The target is a stress-response A/B barrel domain-containing protein from land plants (Embryophyta), possibly a single domain of it.

Target sequence: MAQENPKSVLKHVLLARFKPEISEEEVASLIAGYEALPQSIEAMKGFEWGTDVSVENLHQDFTHVFTSTFESPEGRDAYLVHPAHTAYANKLLPALDKVIVLDFHPKVVCHRS

Starting minibinder sequence: SERELRNVAEDVREFLRRKGIKLSPRDEKRFTIMNQRIFVGGLNIEFYRDRLLENFPFFDEFVEYYEEQKRKREAAQ

In silico complex, binder last:
């Protein structure tokens, strides 16, 4: 039985591959900058990231996943025009070979524990 | 600023109307937010320009329109 959340959150997912010339130190610095945005941007209610560990060879060369949580599309819009986000985007995006962004409202499918 | 963000949104709406360009509500929002990030936020679009033009081939025309509207607003102050 699916649960409906009348005001479900919005997930903002960024898939990335860094350019090969970007050092591990610079990658770590860029990730730390992303981790810091929630302190400046109230609309970011959640943030998590990780690296690909898939084994099916379907990663399409993406290596990193960054997921931000907003309470609403309005929160996501405020994030996108926020000066801290723009300053960060200007640093992050030139460092990437590939990027995909998907925004979605989660649907409840399963609740097995 | 809030006023600058509103000015961009209003200029997008009027430009599209004058040109007879029909965008879905989603695409109009995408175009509005991108221009707000560029003109108010200072987003560097060097890495986006080709993709932006693929989706919105009228972008350079809008830039000319927006800059003229901005000059008119500044002259009226």
């Amino acid at each position: 039985m699916a649960q409906e959340n009348p005001k479900s959150v919005l997930k903002h997912v960024l898939l990335a591959r860094f350019k090969p010339e970007i050092s591990e130190e610079e990658v770590a610095s860029l990730i730390a900058g992303y981790e810091a945005l929630p302190q400046s941007i109230e609309a970011m209610k959640g943030f998590e990231w990780g690296t690909d560990v898939s084994v099916e060879n379907l990663h399409q060369d993406f290596t990193h996943v960054f997921t931000s949580t907003f309470e609403s599309p309005e929160g996501r819009d405020a994030y996108l025009v926020h000066p801290a986000h723009t300053a960060y985007a200007n640093k992050l995006l030139p460092a990437l070979d590939k990027v995909i962004v998907l925004d979605f409202h989660p649907k409840v499918v399963c609740h097995r524990s | 600023s809030e006023r600058e963000l509103r000015n961009v949104a209003e200029d997008v709406r009027e430009f599209l109307r004058r040109k007879g360009i029909k965008l879905s509500p989603r695409d109009e929002k995408r175009f509005t937010i991108m221009n707000q990030r560029i003109f108010v936020g200072g987003l560097n679009i060097e890495f986006y320009r080709d993709r932006l033009l693929e989706n919105f081939p009228f972008f350079d025309e809008f830039v000319e329109y927006y800059e003229e509207q901005k000059r008119k607003r500044e002259a009226a102050q």

Nothing here was measured in an experiment: all structures and effects on binding are computational predictions.

Problem: In the starting binder, Ile33 of helix 2 rests against the target's Asp77, Leu80 and Val81, while the backbone of loop residue Gly42 hydrogen-bonds to the target's Asn90. What does p.Ile33Val + p.Gly42Ser do?

Solution: The pair is expected to reduce affinity and is dropped. No reliable binding mode emerges. Valine may reach too little of the target, or serine may strain a loop shaped around glycine; the effects cannot be separated.

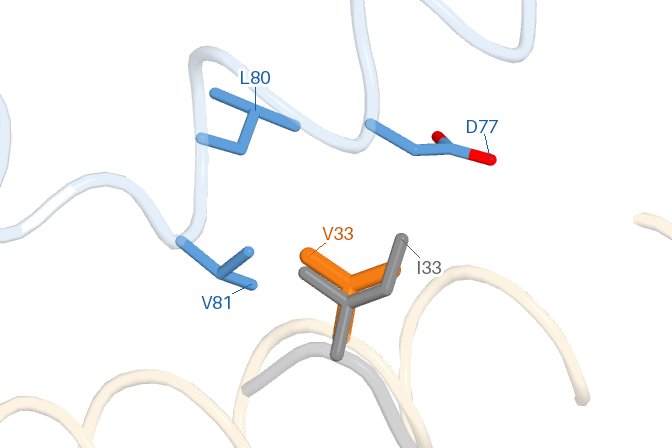
The p.Ile33Val site with the target's Asp77, Leu80 and Val81; in close-ups, the old side chain is gray, the new one orange and target residues blue. The close-ups each come from a single predicted structure, whose polar contacts are dashed; the description keeps to bonds found in a majority of the models.

Problem: The binder's Phe47, in helix 3, makes no lasting contact with the target. How does p.Phe47Tyr compare with the starting design?

Solution: It is predicted to be neutral, so phenylalanine stays. Tyrosine does reach the target's Leu93, but that contact apparently adds little.

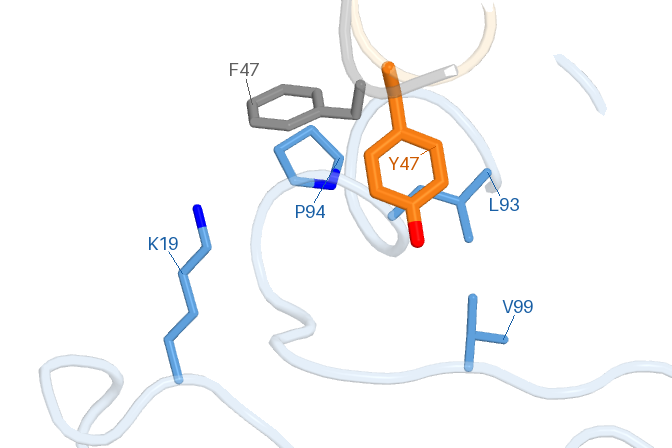
The p.Phe47Tyr site with the target's Lys19, Leu93, Pro94 and Val99.

Problem: What happens when p.Ile33Lys replaces the binder isoleucine lying against the target's Asp77, Leu80 and Val81?

Solution: The modelled interaction gets weaker, and the mutant is discarded. Its placement on the target is uncertain. Although lysine could in principle pair with Asp77, a charge probably suits Leu80 and Val81 less well than isoleucine does.

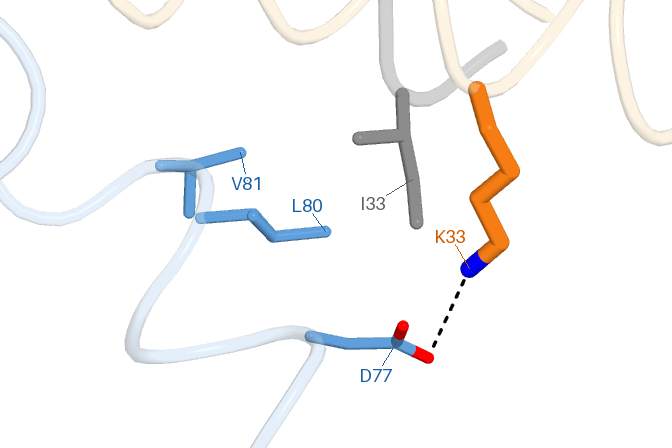
The p.Ile33Lys site with the target's Asp77, Leu80 and Val81.

Problem: The binder's Leu5, in helix 1, touches the target's Val81. Its Lys29, in helix 2, forms a salt bridge with the target's Asp77 but lies near the similarly charged Arg76. What follows from p.Leu5Ala + p.Lys29Ile?

Solution: A large predicted loss, which leaves the starting design in place. The complex cannot be modelled with confidence. Shrinking a hydrophobic contact and removing a salt bridge could each contribute.

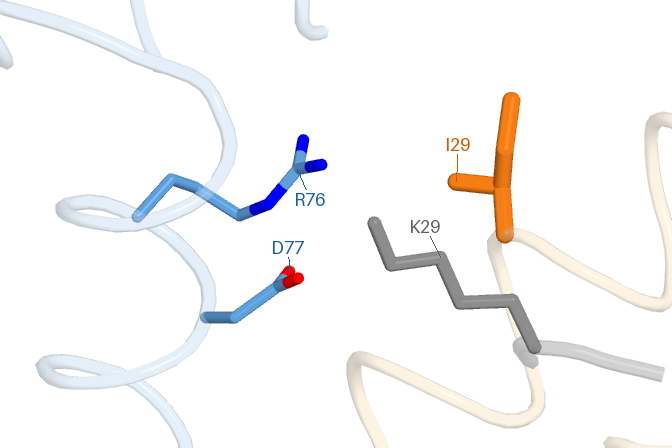
The p.Lys29Ile site, laid onto the earlier design's pose, with the target's Arg76 and Asp77.

Problem: The binder's Gly41, in helix 2, only grazes the target's Thr86, and its Tyr48, in helix 3, leans on the target's Leu93. How does p.Gly41Ser + p.Tyr48Phe fare?

Solution: Predicted binding is stronger, making this mutant the best design so far. Ser41 hydrogen-bonds to the backbone of the target's Val81 and sits against Thr86, while Phe48 just brushes Leu93. The new hydrogen bond is a plausible cause, but neither mutation is tested alone.

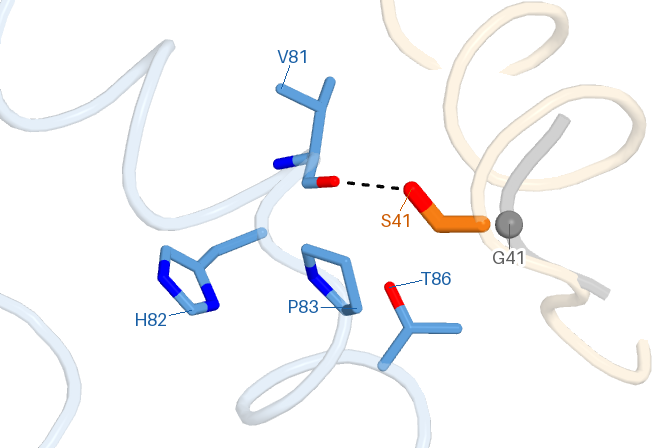
The p.Gly41Ser site with the target's Val81, His82, Pro83 and Thr86.

Problem: In this new background, the binder's Phe47 contacts the target's Pro94. What does p.Phe47Tyr do here?

Solution: Predicted binding is essentially unchanged, and the mutation is not adopted. Tyrosine touches Pro94 too, suggesting that the ring makes the contact and the hydroxyl matters little.

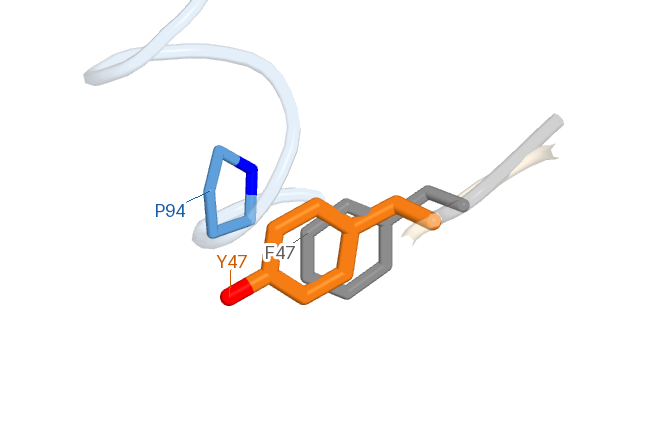
The p.Phe47Tyr site with the target's Pro94.

Problem: The binder's Ser41 hydrogen-bonds to the target's Val81 backbone and touches Thr86. What is the effect of p.Ser41Tyr?

Solution: It is predicted to be strongly deleterious, so serine remains. Tyrosine meets the target's Val81, Pro83 and Thr86, and the binder's Lys29 gains packing against Asp77, but the hydrogen bond disappears. The ring may be too bulky for a spot where serine fits closely.

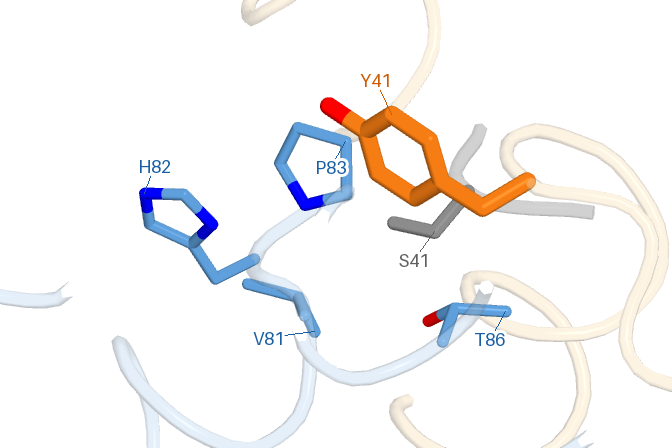
The p.Ser41Tyr site with the target's Val81, His82, Pro83 and Thr86.

Problem: The binder's Phe47 still rests on the target's Pro94. How does p.Phe47Leu change the interaction?

Solution: This mutation is expected to enhance affinity and joins the best design so far. Leucine contacts both Leu93 and Pro94 of the target, and the binder's Ser41 now also nestles against Val81. A branched aliphatic side chain seems to fit this nonpolar patch better than a flat ring.

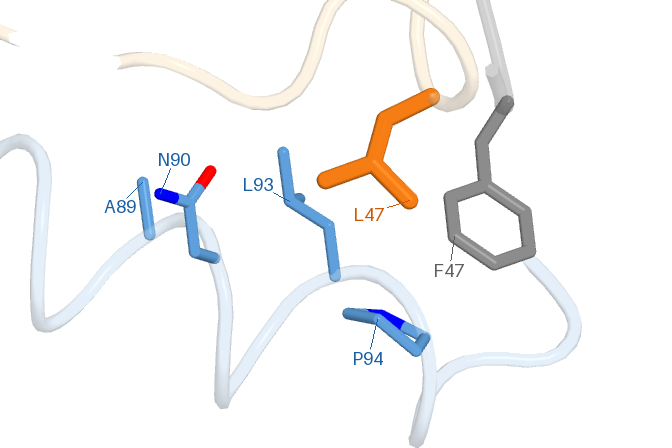
The p.Phe47Leu site with the target's Ala89, Asn90, Leu93 and Pro94.

Problem: Leu5 in the binder's helix 1 lies against the target's Val81. What comes of p.Leu5Pro?

Solution: The modelled interaction gets much weaker, and leucine is retained. Proline keeps no steady contact with the target. Besides giving up Val81, it may distort the helix, since it lacks a backbone amide hydrogen.

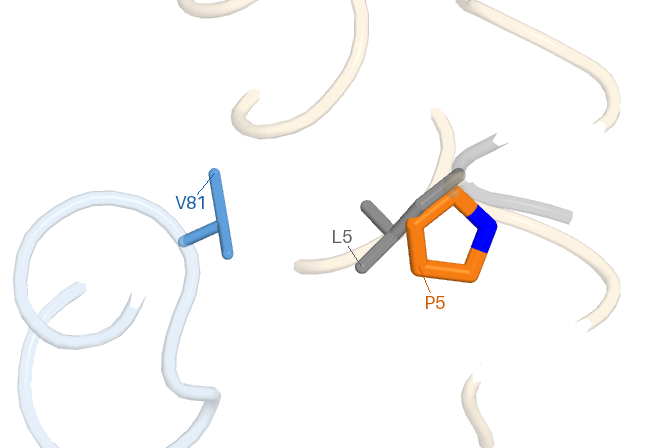
The p.Leu5Pro site with the target's Val81.

Problem: In the binder's loop, Leu43 covers the target's Thr86, and the backbone of Asn44 hydrogen-bonds to the target's Asn90. What does p.Leu43Gln + p.Asn44Ser yield?

Solution: The result is a predicted loss, and neither mutation is kept. Gln43 still touches Thr86 and adds a hydrogen bond to Asn90, while Ser44 preserves the backbone bond. However, the binder's Arg37 loses its hydrogen bond to the target's Leu80 backbone. A more polar loop may seat the binder less well, though neither mutation can be singled out.

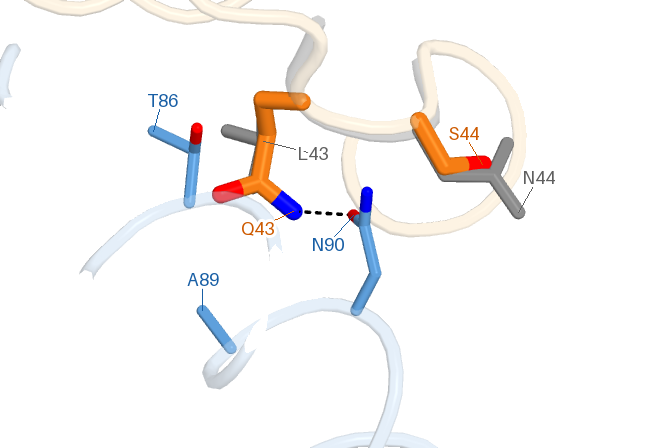
The p.Leu43Gln + p.Asn44Ser sites with the target's Thr86, Ala89 and Asn90.

Problem: With the binder's Leu43 still against the target's Thr86, what does p.Leu43Arg do?

Solution: Predicted binding is far weaker, so the mutant is set aside. No trustworthy arrangement of the complex is found. A long, charged side chain is probably a poor substitute for leucine's compact nonpolar surface.

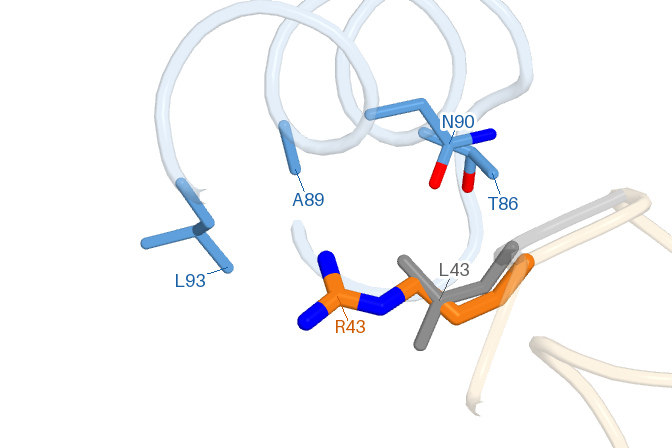
The p.Leu43Arg site with the target's Thr86, Ala89, Asn90 and Leu93.

Problem: The binder's Arg37, in helix 2, lies across the target's Leu80 and Val81 and hydrogen-bonds to the Leu80 backbone. How does p.Arg37Met compare?

Solution: It brings a predicted gain and becomes part of the best design so far. Methionine gives up the hydrogen bond but keeps both packing partners and reaches the target's Thr86. The binder's Lys29 also no longer sits close to the target's Arg76. A flexible, uncharged chain likely suits this largely nonpolar surface.

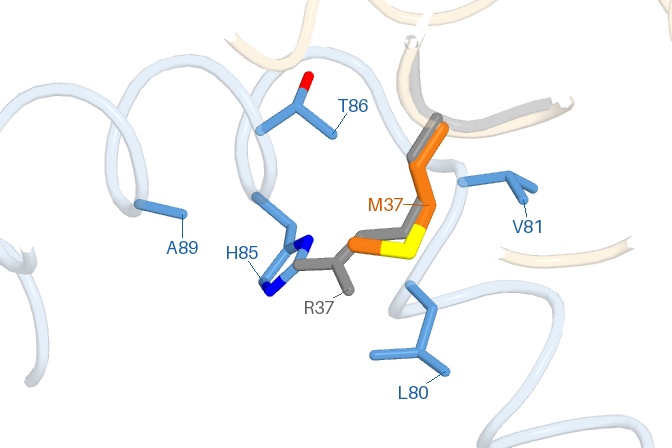
The p.Arg37Met site with the target's Leu80, Val81, His85, Thr86 and Ala89.

Problem: The binder's Lys29 makes a salt bridge with the target's Asp77. What is expected of p.Lys29Leu?

Solution: The mutation is predicted to be deleterious, and lysine stays. Leucine hardly reaches Asp77 and cannot pair with its charge, so the missing salt bridge is the likely cost.

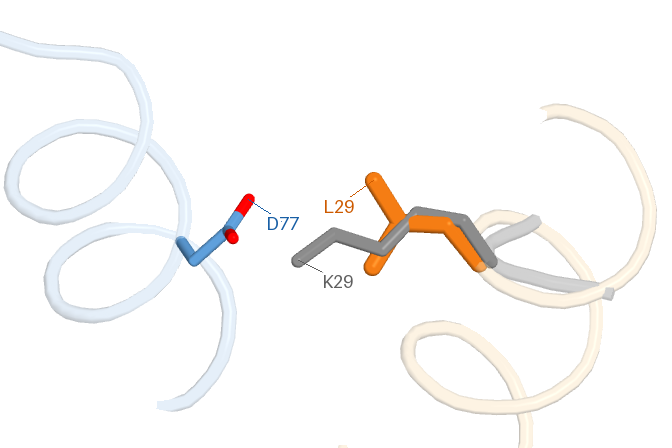
The p.Lys29Leu site with the target's Asp77.

Problem: The binder's Met37 spans the target's Leu80, Val81 and Thr86. What happens with p.Met37Ile?

Solution: Affinity is expected to fall sharply, so methionine is kept. Isoleucine touches only Leu80, and the binder's Ile33 loses its own contact with that residue. Hydrophobicity alone seems insufficient: a shorter side chain branching next to the backbone cannot match methionine's reach.

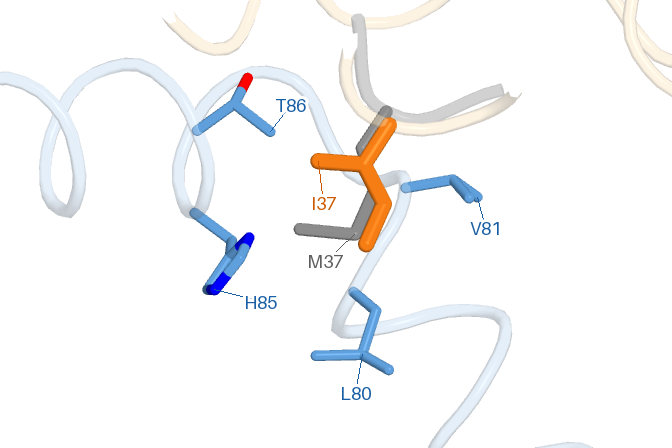
The p.Met37Ile site with the target's Leu80, Val81, His85 and Thr86.

Problem: The binder's loop residue Leu43 presses on the target's Thr86. What does p.Leu43Thr bring?

Solution: It brings a large predicted loss and is not carried forward. Threonine hydrogen-bonds to Thr86 instead of packing against it. The binder's Met37 loses touch with the target's Val81, and the binder's Ser41 loses a backbone hydrogen bond it had been making to Thr86. Leucine may therefore help position its neighbors.

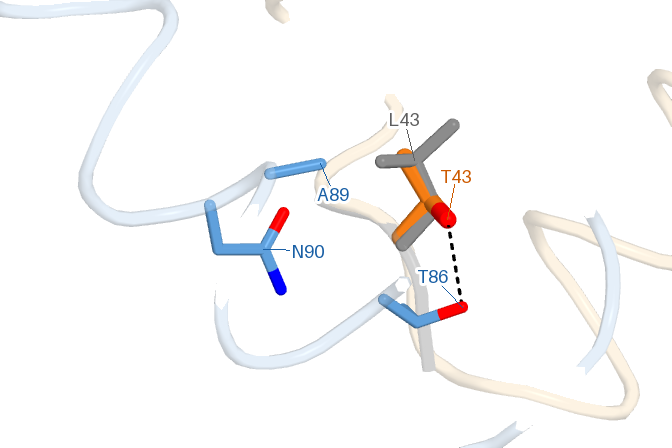
The p.Leu43Thr site with the target's Thr86, Ala89 and Asn90.

Problem: The binder's Leu47 sits against the target's Leu93 and Pro94. How does p.Leu47Ile fare?

Solution: The modelled interaction is about as strong as before, and leucine remains. Isoleucine touches the same residues, so this patch appears to accept either branching pattern.

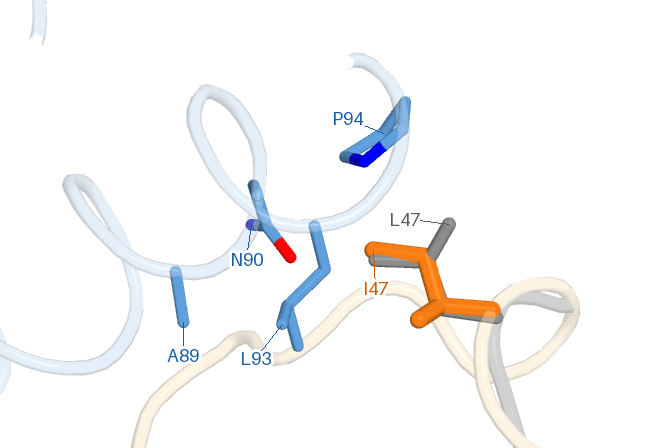
The p.Leu47Ile site with the target's Ala89, Asn90, Leu93 and Pro94.

Problem: The binder's Met37 contacts the target's Leu80, Val81 and Thr86, and its Leu43 also contacts Thr86. What results from p.Met37His + p.Leu43Gln?

Solution: Predicted binding is much weaker, and both mutations are dropped. The model gives no dependable position for the binder. Making both side chains polar probably undermines packing around Thr86, though their shares of the loss are unknown.

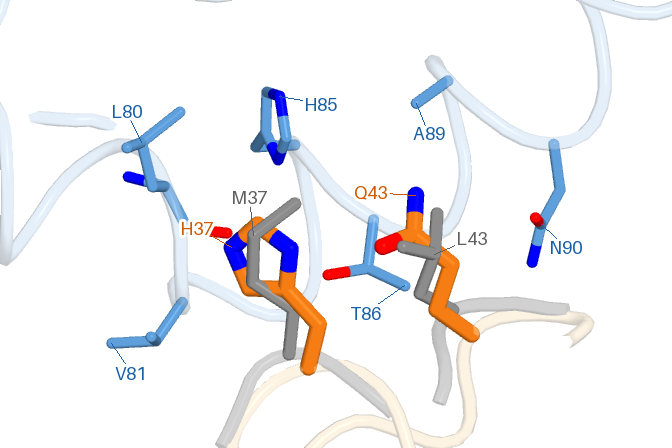
The p.Met37His + p.Leu43Gln sites with the target's Leu80, Val81, Thr86 and Asn90.

Problem: The binder's Ser41 touches the target's Val81 and Thr86, hydrogen-bonds to the Val81 backbone, and bonds to Thr86 through its own backbone. What does p.Ser41His do?

Solution: It is expected to reduce affinity greatly, so serine stays. Histidine keeps the packing and the bond to Val81 and reaches Pro83, but the backbone bond to Thr86 goes. The binder's Gln36 now touches Val81, and its Lys29 packs against Asp77 while coming near the target's positive Arg76. As with tyrosine, a ring may push the binder out of position despite adding contacts.

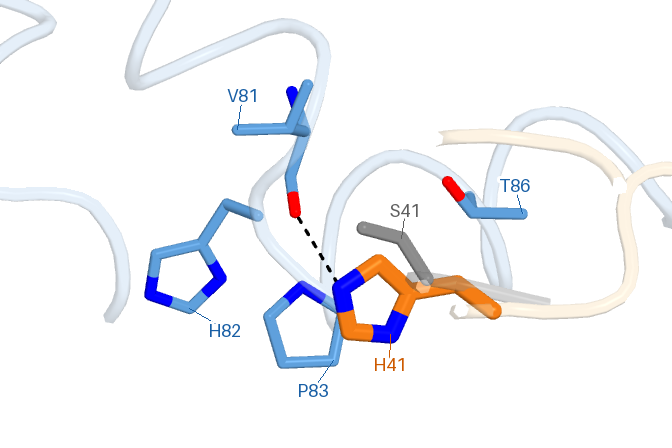
The p.Ser41His site with the target's Val81, His82, Pro83 and Thr86.

Problem: Given those same packing contacts and hydrogen bonds from the binder's Ser41 to the target's Val81 and Thr86, what is the effect of p.Ser41Asp?

Solution: The modelled interaction gets far weaker, and the mutant is not kept. Aspartate retains only the packing against Thr86. The binder's Ile33 picks up a contact with Val81, and its Lys29 moves near the target's Arg76. A carboxylate cannot donate a hydrogen bond to a backbone carbonyl and is costly to bury, which may explain the loss.

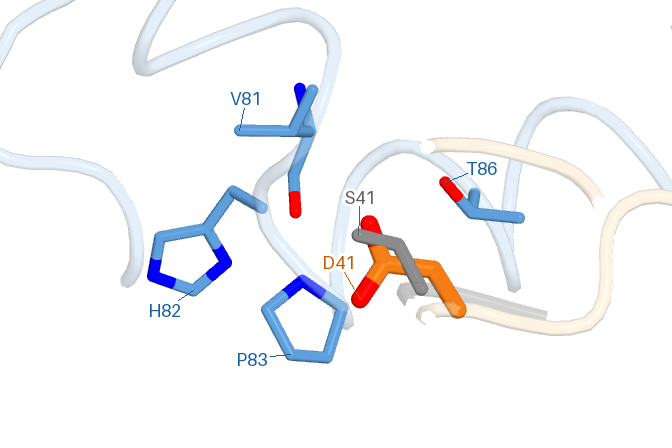
The p.Ser41Asp site with the target's Val81, His82, Pro83 and Thr86.

The best design overall carries p.Arg37Met + p.Gly41Ser + p.Phe47Leu + p.Tyr48Phe. Its predicted binding is far stronger than that of the starting design, and its interface is modelled with confidence.

Final sequence: SERELRNVAEDVREFLRRKGIKLSPRDEKRFTIMNQMIFVSGLNIELFRDRLLENFPFFDEFVEYYEEQKRKREAAQ

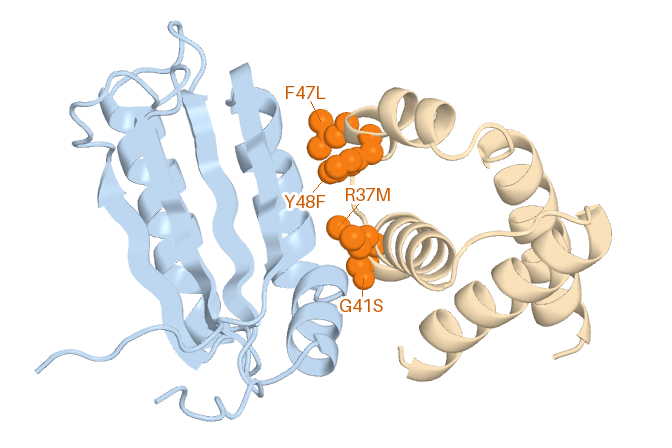
The whole final complex, with the target pale blue, the binder pale orange and side chains that differ from the start as orange spheres.

The predictions favor a binder that covers the target's mostly helical surface from Asp77 to Pro94 with well-fitted nonpolar side chains and selected polar anchors. At one end, the binder's Lys29 pairs with the target's Asp77, Ile33 covers Asp77 and Leu80, and Leu5 meets Val81. In the middle, binder position 37 favors long, flexible methionine across Leu80, Val81 and Thr86. Position 41 favors small, uncharged serine, which hydrogen-bonds to the Val81 backbone, and position 43 favors leucine against Thr86. The backbones of the binder's Gly42 and Asn44 bond to the target's Asn90. At the other end, leucine or isoleucine at binder position 47 suits the target's Leu93 and Pro94, with the binder's Phe48 also on Leu93.

The predictions disfavor proline at binder position 5, loss of the charge at 29, lysine at 33, isoleucine at 37, rings or a negative charge at 41, and polar or charged side chains at 43. Extra contacts or hydrogen bonds do not by themselves bring a predicted gain, particularly when they come at the expense of the surrounding fit.